# Editing a nanobody against a Colwelliaceae DUF3630 protein

The starting design was a 124-residue nanobody (VHH) that laid all three CDRs across the strands and neighbouring loops of its target, a DUF3630 domain-containing protein from Colwelliaceae. All structures and binding effects here came from computation, not measurement.

Target (possibly one domain of the protein): MTNVSKCQLTDDALVLINFNFNWHQDDIRDLATNVFSLLPEHRIIEHIVGADREYYRFKFLSEYLILHFESYSNSCWLEAEDQLENPALAIIATQLNNAIN

Starting design: QVQLQESGGGLVQAGGSLRLSCAASGRNFSRYDMGWFRQAPGKEREFVATVRSPFGTLVYADFVKGRFTLSRDNAKNMVYLQMNSLKPEDTAVYYCGAARYKLSADYLGEVDYWGQGTQVTVSS

A model of the two together, with the target as the first chain:
């Protein structure tokens, strides 16, 4: 069971992630756990908590990626750390969308 | 690697306006959080405003309160700070800063690249 309700890989090489409820900053850990449960063999490298933003830097498919949460905009997105147009992004978007349906 | 060049500073009377520009060069400008900071003589550098990537979330320091407007143009690699109702206490060197995903903790957080600064002087 996933909280992800929509996932889109944009023309700007971002994976936009929407959840099925209006979340707050104290929900972020559970939401991130849910997203990561859909990405087999990931490895979380660091988790940084700011005033209204948090991010997880992680490794997946031999690539380094960042999962972002911004509470002010109720936004969650994923991007590659180095190579912005990274092929892992399309794979991630597919994995997340498969879990919706 | 990002290089930043500020312009638009100068001398202006109290109550006047100035528009600061920051021209950025380098790859992936649209993925950087961009900000303006200022430093008056004998004071610590302080946060003025930031526009965040990718959704353009704007954050202003409390002292700005409606007098300054920050905007960015990703197509031109430009950031602008429109400063209205200027006061003598706004006198400072203004710096453009850029960071990738690291400006989330506080307004004086990790900035990856700085400009050289542009002087703003507000006379009474």
């Amino acid at each position: 069971m996933t909280n992800v309700s929509k996932c889109q890989l944009t023309d700007d090489a971002l994976v936009l992630i929407n959840f099925n409820f209006n979340w707050h900053q104290d929900d972020i850990r559970d939401l991130a756990t849910n997203v990561f449960s859909l990405l087999p063999e990931h490895r979380i490298i660091e988790h940084i908590v700011g005033a209204d933003r948090e991010y997880y830097r992680f490794k997946f498919l031999s690539e380094y990626l960042i999962l972002h949460f911004e509470s002010y905009s109720n936004s969650c997105w994923l991007e590659a750390e180095d190579q912005l147009e990274n092929p892992a992004l399309a794979i991630i978007a597919t994995q997340l969308n498969n879990a919706i349906n | 690697q990002v290089q930043l060049q500020e312009s638009g500073g100068g001398l202006v009377q109290a109550g006047g306006s100035l528009r600061l520009s920051c021209a950025a060069s380098g790859r992936n400008f649209s993925r950087y959080d961009m900000g303006w900071f200022r430093q008056a003589p004998g004071k610590e550098r302080e946060f003025v405003a930031t526009v965040r990537s990718p959704f353009g979330t704007l954050v202003y320091a409390d002292f700005v309160k409606g007098r300054f407007t920050l905007s960015r143009d990703n197509a031109k690699n430009m950031v602008y700070l429109q400063m209205n109702s200027l006061k003598p206490e706004d006198t400072a060197v203004y710096y453009c800063g850029a960071a990738r995903y690291k400006l989330s903790a506080d307004y004086l957080g990790e900035v990856d690249y700085w400009g050289q600064g542009t002087q703003v002087t507000v006379s009474s």

Residues are numbered sequentially along each chain, not by an antibody scheme. In CDR1, binder R31 hydrogen-bonded to the backbone of target D12 and A13 and paired with E79, while binder D33 paired with target R53. In CDR2, binder P54 and F55 lay on target L14, L16 and W77, and binder R52 and T57 reached target E70. In CDR3, binder R100 also paired with target E79, and binder Y101 rested on target I66 and H68.

Each round edited the binder and was compared with the parent sequence, the best design up to that point.

## Round 1: P54A

Binder P54, in CDR2, packed against target L14 and W77. What P54A did to predicted binding was weaken it sharply, and the parent sequence stayed. The variant could not be placed on the target with confidence. Proline probably both fitted this hydrophobic patch and held the loop in shape.

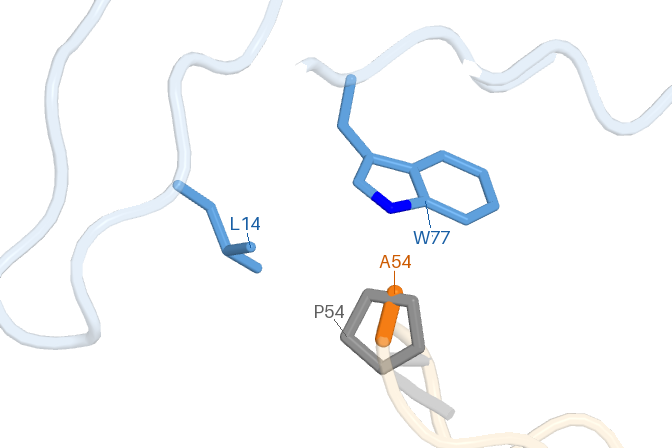
P54A beside target L14 and W77, with the old side chain gray, the new one orange and target residues blue. Here and below, any dashes link polar atoms that lie close in one sampled model; the description keeps to bonds found in a majority of the models.

## Round 2: Y101L+S104G

In CDR3, binder Y101 lay on target I66 and H68, while binder S104 had no lasting contact. Y101L+S104G, when placed in the parent sequence, shifted predicted binding favorably, and both edits were carried forward.

L101 packed on target Y55 and I66 and hydrogen-bonded to Y55 through its backbone. G104 grazed target G50 and A51, and binder L103 gained packing on G50. The loop may have settled closer, though this round could not divide the credit.

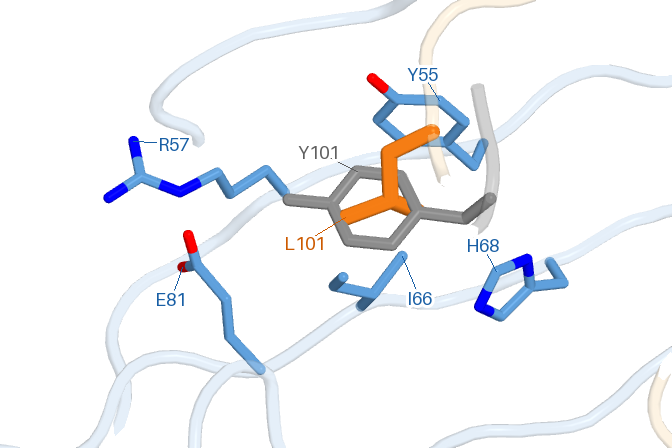
Y101L with target Y55, R57, I66, H68 and E81.

## Round 3: L103Y

Binder L103, in CDR3, covered target I48, V49, G50, R53, E54 and Y55. The predicted outcome of L103Y was essentially no change, so leucine stayed. Tyrosine only brushed target I48, G50 and R53, suggesting that close packing here was dispensable.

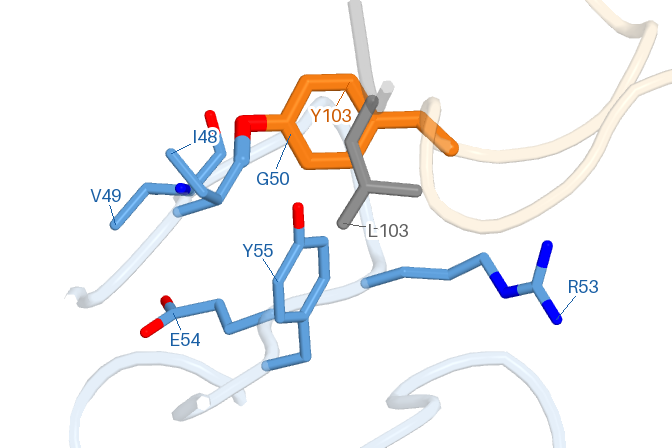
L103Y with target I48, V49, G50, R53, E54 and Y55.

## Round 4: L101I

Binder L101 packed on target Y55 and I66, with a backbone hydrogen bond to Y55. With L101I, the binder was predicted to bind less readily, and the edit was dropped. Isoleucine lost that bond and only skimmed target R53, Y55, I66 and H68. Its branch next to the backbone may have prevented the fit that leucine achieved.

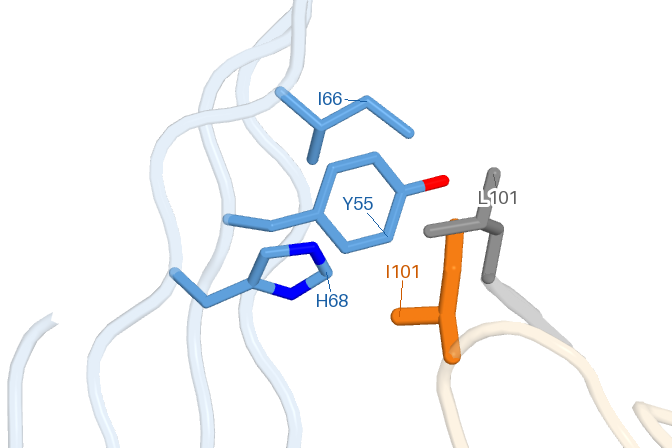
L101I with target Y55, I66 and H68.

## Round 5: L58I

Binder L58, in CDR2, made glancing contact with target Y72. L58I made predicted binding hardly any different and was not kept. Isoleucine had no consistent contact, as might be expected at the rim of the interface.

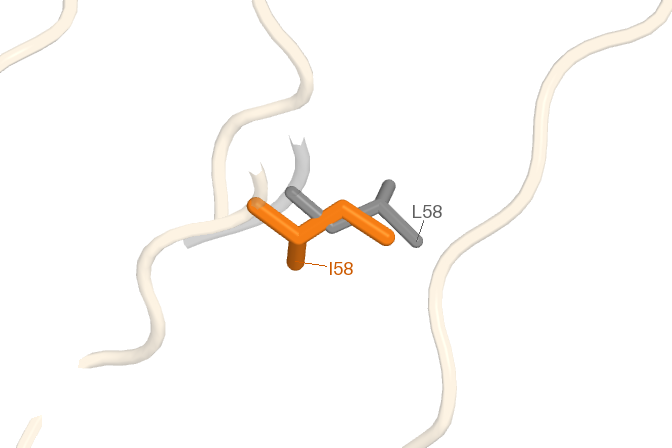
L58I, with no target residue near enough to draw.

## Round 6: Y107F

Binder Y107, in CDR3, had no regular partner on the target. Y107F left computed binding much as it was, and the parent sequence stood. Phenylalanine also stayed clear of the target. Elsewhere, binder D33 lost its salt bridge to target R53, and binder R52 and T57 lost their polar links to target E70, apparently at little cost.

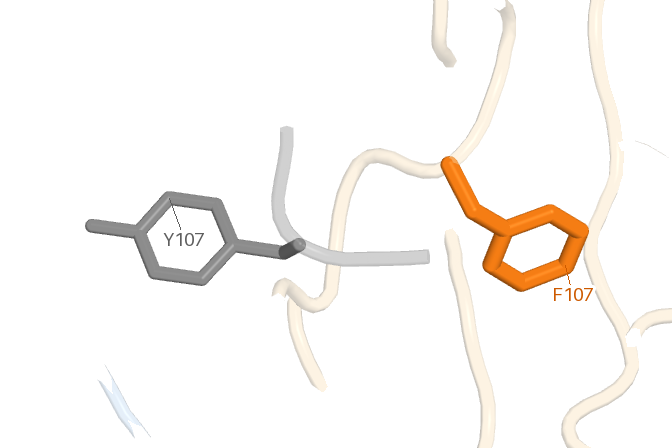
Y107F, with the old binder laid onto the new pose and no target residue close enough to show.

## Round 7: P54F+Y107F

Binder P54 sat on target L14 and W77, while binder Y107 lay outside the interface. P54F+Y107F, when placed in the parent sequence, shifted predicted binding very unfavorably, and neither edit was kept.

F54 still packed on target L14 and W77 and also reached E79, but binder R31 traded its hydrogen bond to the backbone of target D12 for one to E81. Since Y107F alone had been neutral, P54F was the likely cause. With both a smaller and a larger residue faring badly, proline's shape seemed to matter more than hydrophobic area.

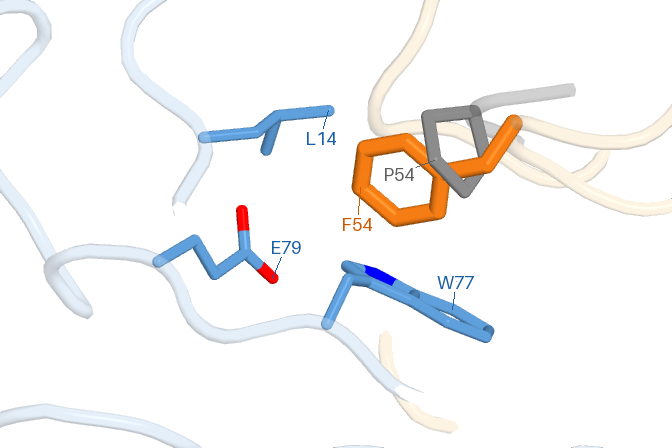
P54F with target L14, W77 and E79.

## Round 8: D33Y

Binder D33, in CDR1, formed a salt bridge with target R53. The predicted outcome of D33Y was a large loss, and aspartate was retained. No reliable binding pose emerged. The salt bridge had vanished harmlessly in round 6, so crowding by the ring was a likelier explanation than the missing charge.

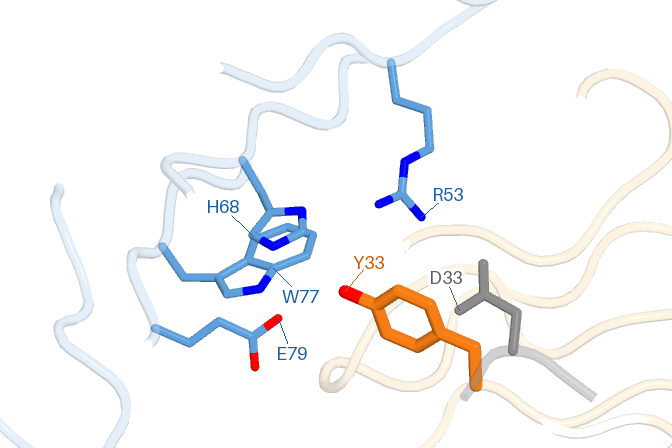
D33Y with target R53, H68, W77 and E79.

## Round 9: L103N+A105S

In CDR3, binder L103 spanned target I48 to G50 and R53 to Y55, and binder A105 grazed target A51. Carrying L103N+A105S, the binder was predicted to bind about as before, and the pair was set aside.

N103 packed on target G50 and formed a backbone-to-backbone hydrogen bond with it, while S105 held no contact. That bond may have offset the lost packing, and position 103 again looked tolerant.

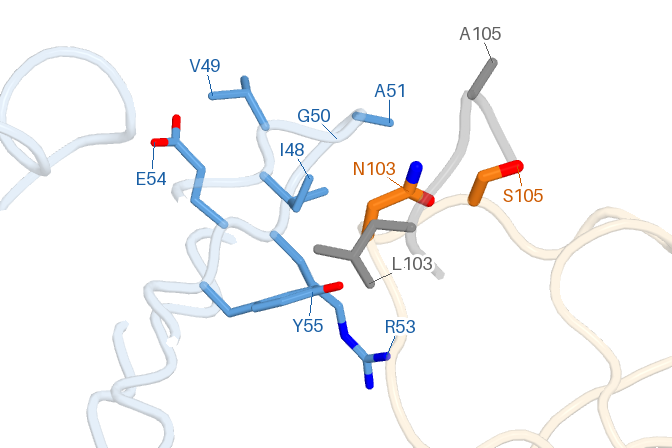
L103N+A105S with target I48, V49, G50, A51, R53, E54 and Y55.

## Round 10: S53A

Binder S53, in CDR2, lightly touched target W77. S53A made predicted binding stronger and entered the parent sequence. Alanine touched W77 just as lightly, so the contacts did not explain the gain.

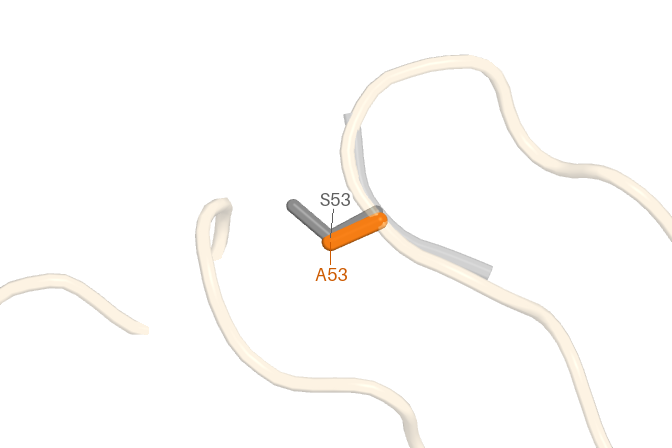
S53A, with no target residue within drawing distance.

## Round 11: L101Y

Binder L101 rested on target Y55 and I66. What L101Y did to modelled binding was weaken it, so leucine remained.

The restored tyrosine packed on target Y55, I66 and H68, but binder R100 lost its hydrogen bond to the backbone of target E81, and binder L103 left target R53 and E54. The ring may have displaced CDR3. Because G104 was still present, this supported a contribution from leucine itself in round 2.

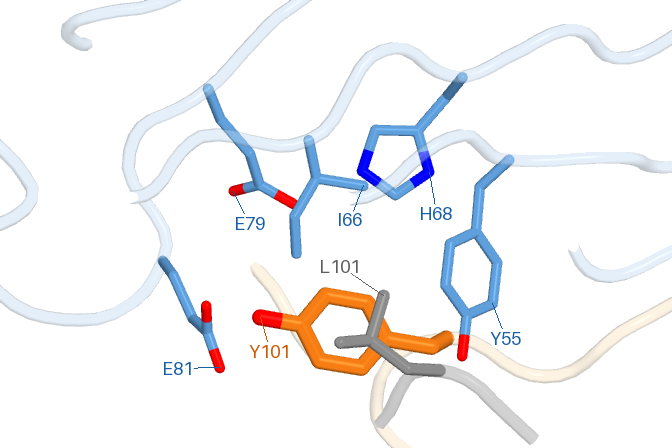
L101Y with target Y55, I66, H68, E79 and E81.

## Round 12: A53P+F55Y

In CDR2, binder A53 brushed target W77, and binder F55 packed on target L16, S75 and W77. A53P+F55Y left predicted binding roughly where it was, and the parent sequence was unchanged. Proline still brushed W77, while the new tyrosine kept target L16 and S75 but not W77. Retaining an aromatic ring was probably enough.

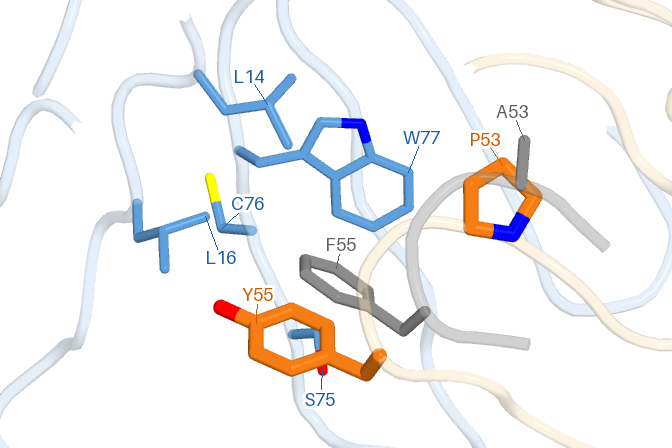
A53P+F55Y with target L14, L16, S75, C76 and W77.

## Round 13: F55G

Binder F55 lay against target L16, S75 and W77. The computed outcome of F55G was a severe loss, and the edit was discarded. Glycine made no sustained contact, and binder R31, T57 and L103 each lost some packing. The ring probably anchored CDR2 on the hydrophobic patch, a role tyrosine could also fill.

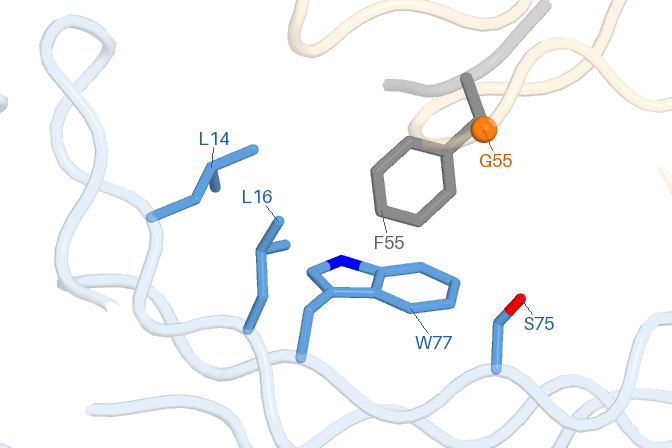
F55G with target L14, L16, S75 and W77.

## Round 14: L101K

Binder L101 made nonpolar contact with target Y55 and I66. With L101K, the binder was expected to bind less readily, and leucine was again retained. Lysine kept I66 and formed a salt bridge with target E81, but it left Y55 and approached the positive charge of target R57. Repulsion and poorer packing probably outweighed the new pairing.

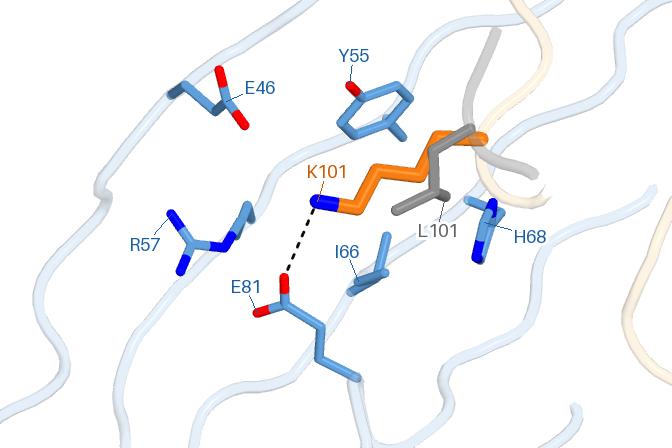
L101K with target E46, Y55, R57, I66, H68 and E81.

## Round 15: R100N

Binder R100, in CDR3, paired with target E79 and hydrogen-bonded to the backbone of E81. R100N made predicted binding weaker and was not adopted. Asparagine bonded to target Q83 instead, while binder N28 and R31 came off target L84 and binder L101 came off I66. A short, neutral side chain probably could not hold this acidic edge.

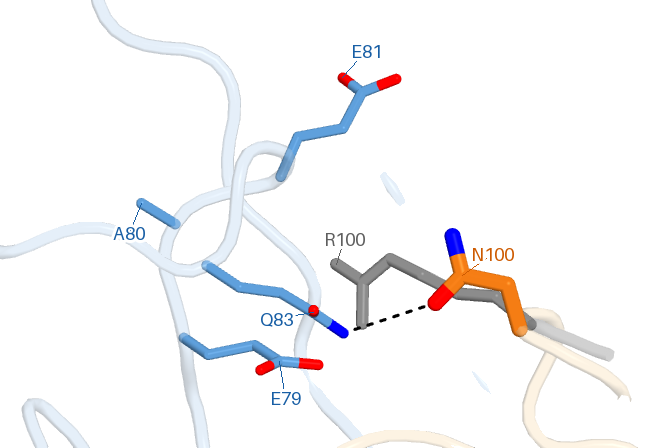
R100N with target E79, A80, E81 and Q83.

## Round 16: T57N

Binder T57, in CDR2, hydrogen-bonded to target E70 and packed on E70 and Y72. What T57N did to predicted binding was strengthen it, and the edit was carried forward.

Asparagine only skimmed target R53, and the salt bridges from binder D33 to target R53 and from binder R52 to target E70 disappeared. The backbone of binder A53 gained a hydrogen bond to target R53. CDR2 may have reseated, but the contacts did not clearly account for the gain.

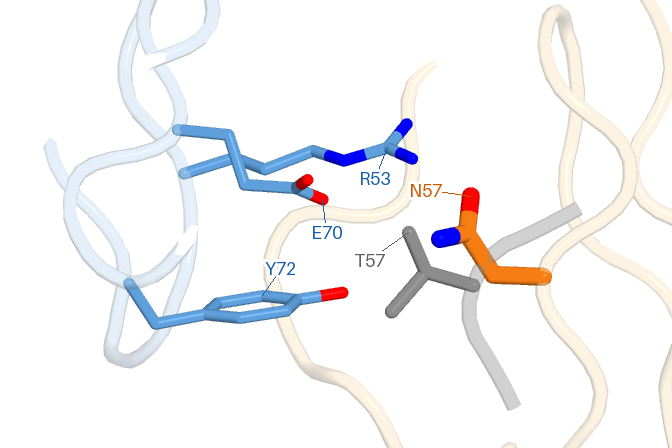
T57N with target R53, E70 and Y72.

## The final design

The best design carried S53A+T57N+Y101L+S104G. It was predicted to bind far better than the starting design, with a confidently modelled interface.

Final design: QVQLQESGGGLVQAGGSLRLSCAASGRNFSRYDMGWFRQAPGKEREFVATVRAPFGNLVYADFVKGRFTLSRDNAKNMVYLQMNSLKPEDTAVYYCGAARLKLGADYLGEVDYWGQGTQVTVSS

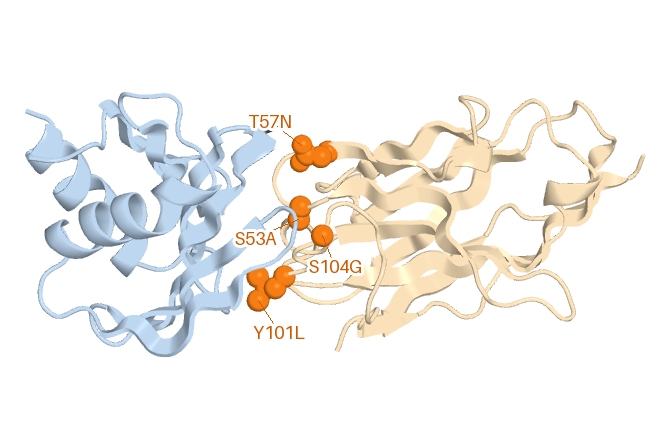
The final complex, with the target pale blue, the binder pale orange and side chains that differ from the start as orange spheres.

## What this target wants from a binder

The predictions favored proline at binder position 54 and an aromatic ring at 55, covering target L14, L16 and W77. They favored leucine at binder 101, over isoleucine, tyrosine or lysine, against target Y55 and I66. Target E79 was best served by arginine at binder 100, and binder R31, though never edited, shared that partner in the final model.

Alanine at binder 53 and asparagine at 57 were preferred to the starting residues, and glycine at 104 was tested only as part of a pair. Binder positions 58, 103, 105 and 107 tolerated the substitutions tried, and polar links to target E70 appeared dispensable.

The predictions argued against replacing binder P54, removing the ring at 55, putting a bulky aromatic at 33, or giving up the long, positive side chain at 100.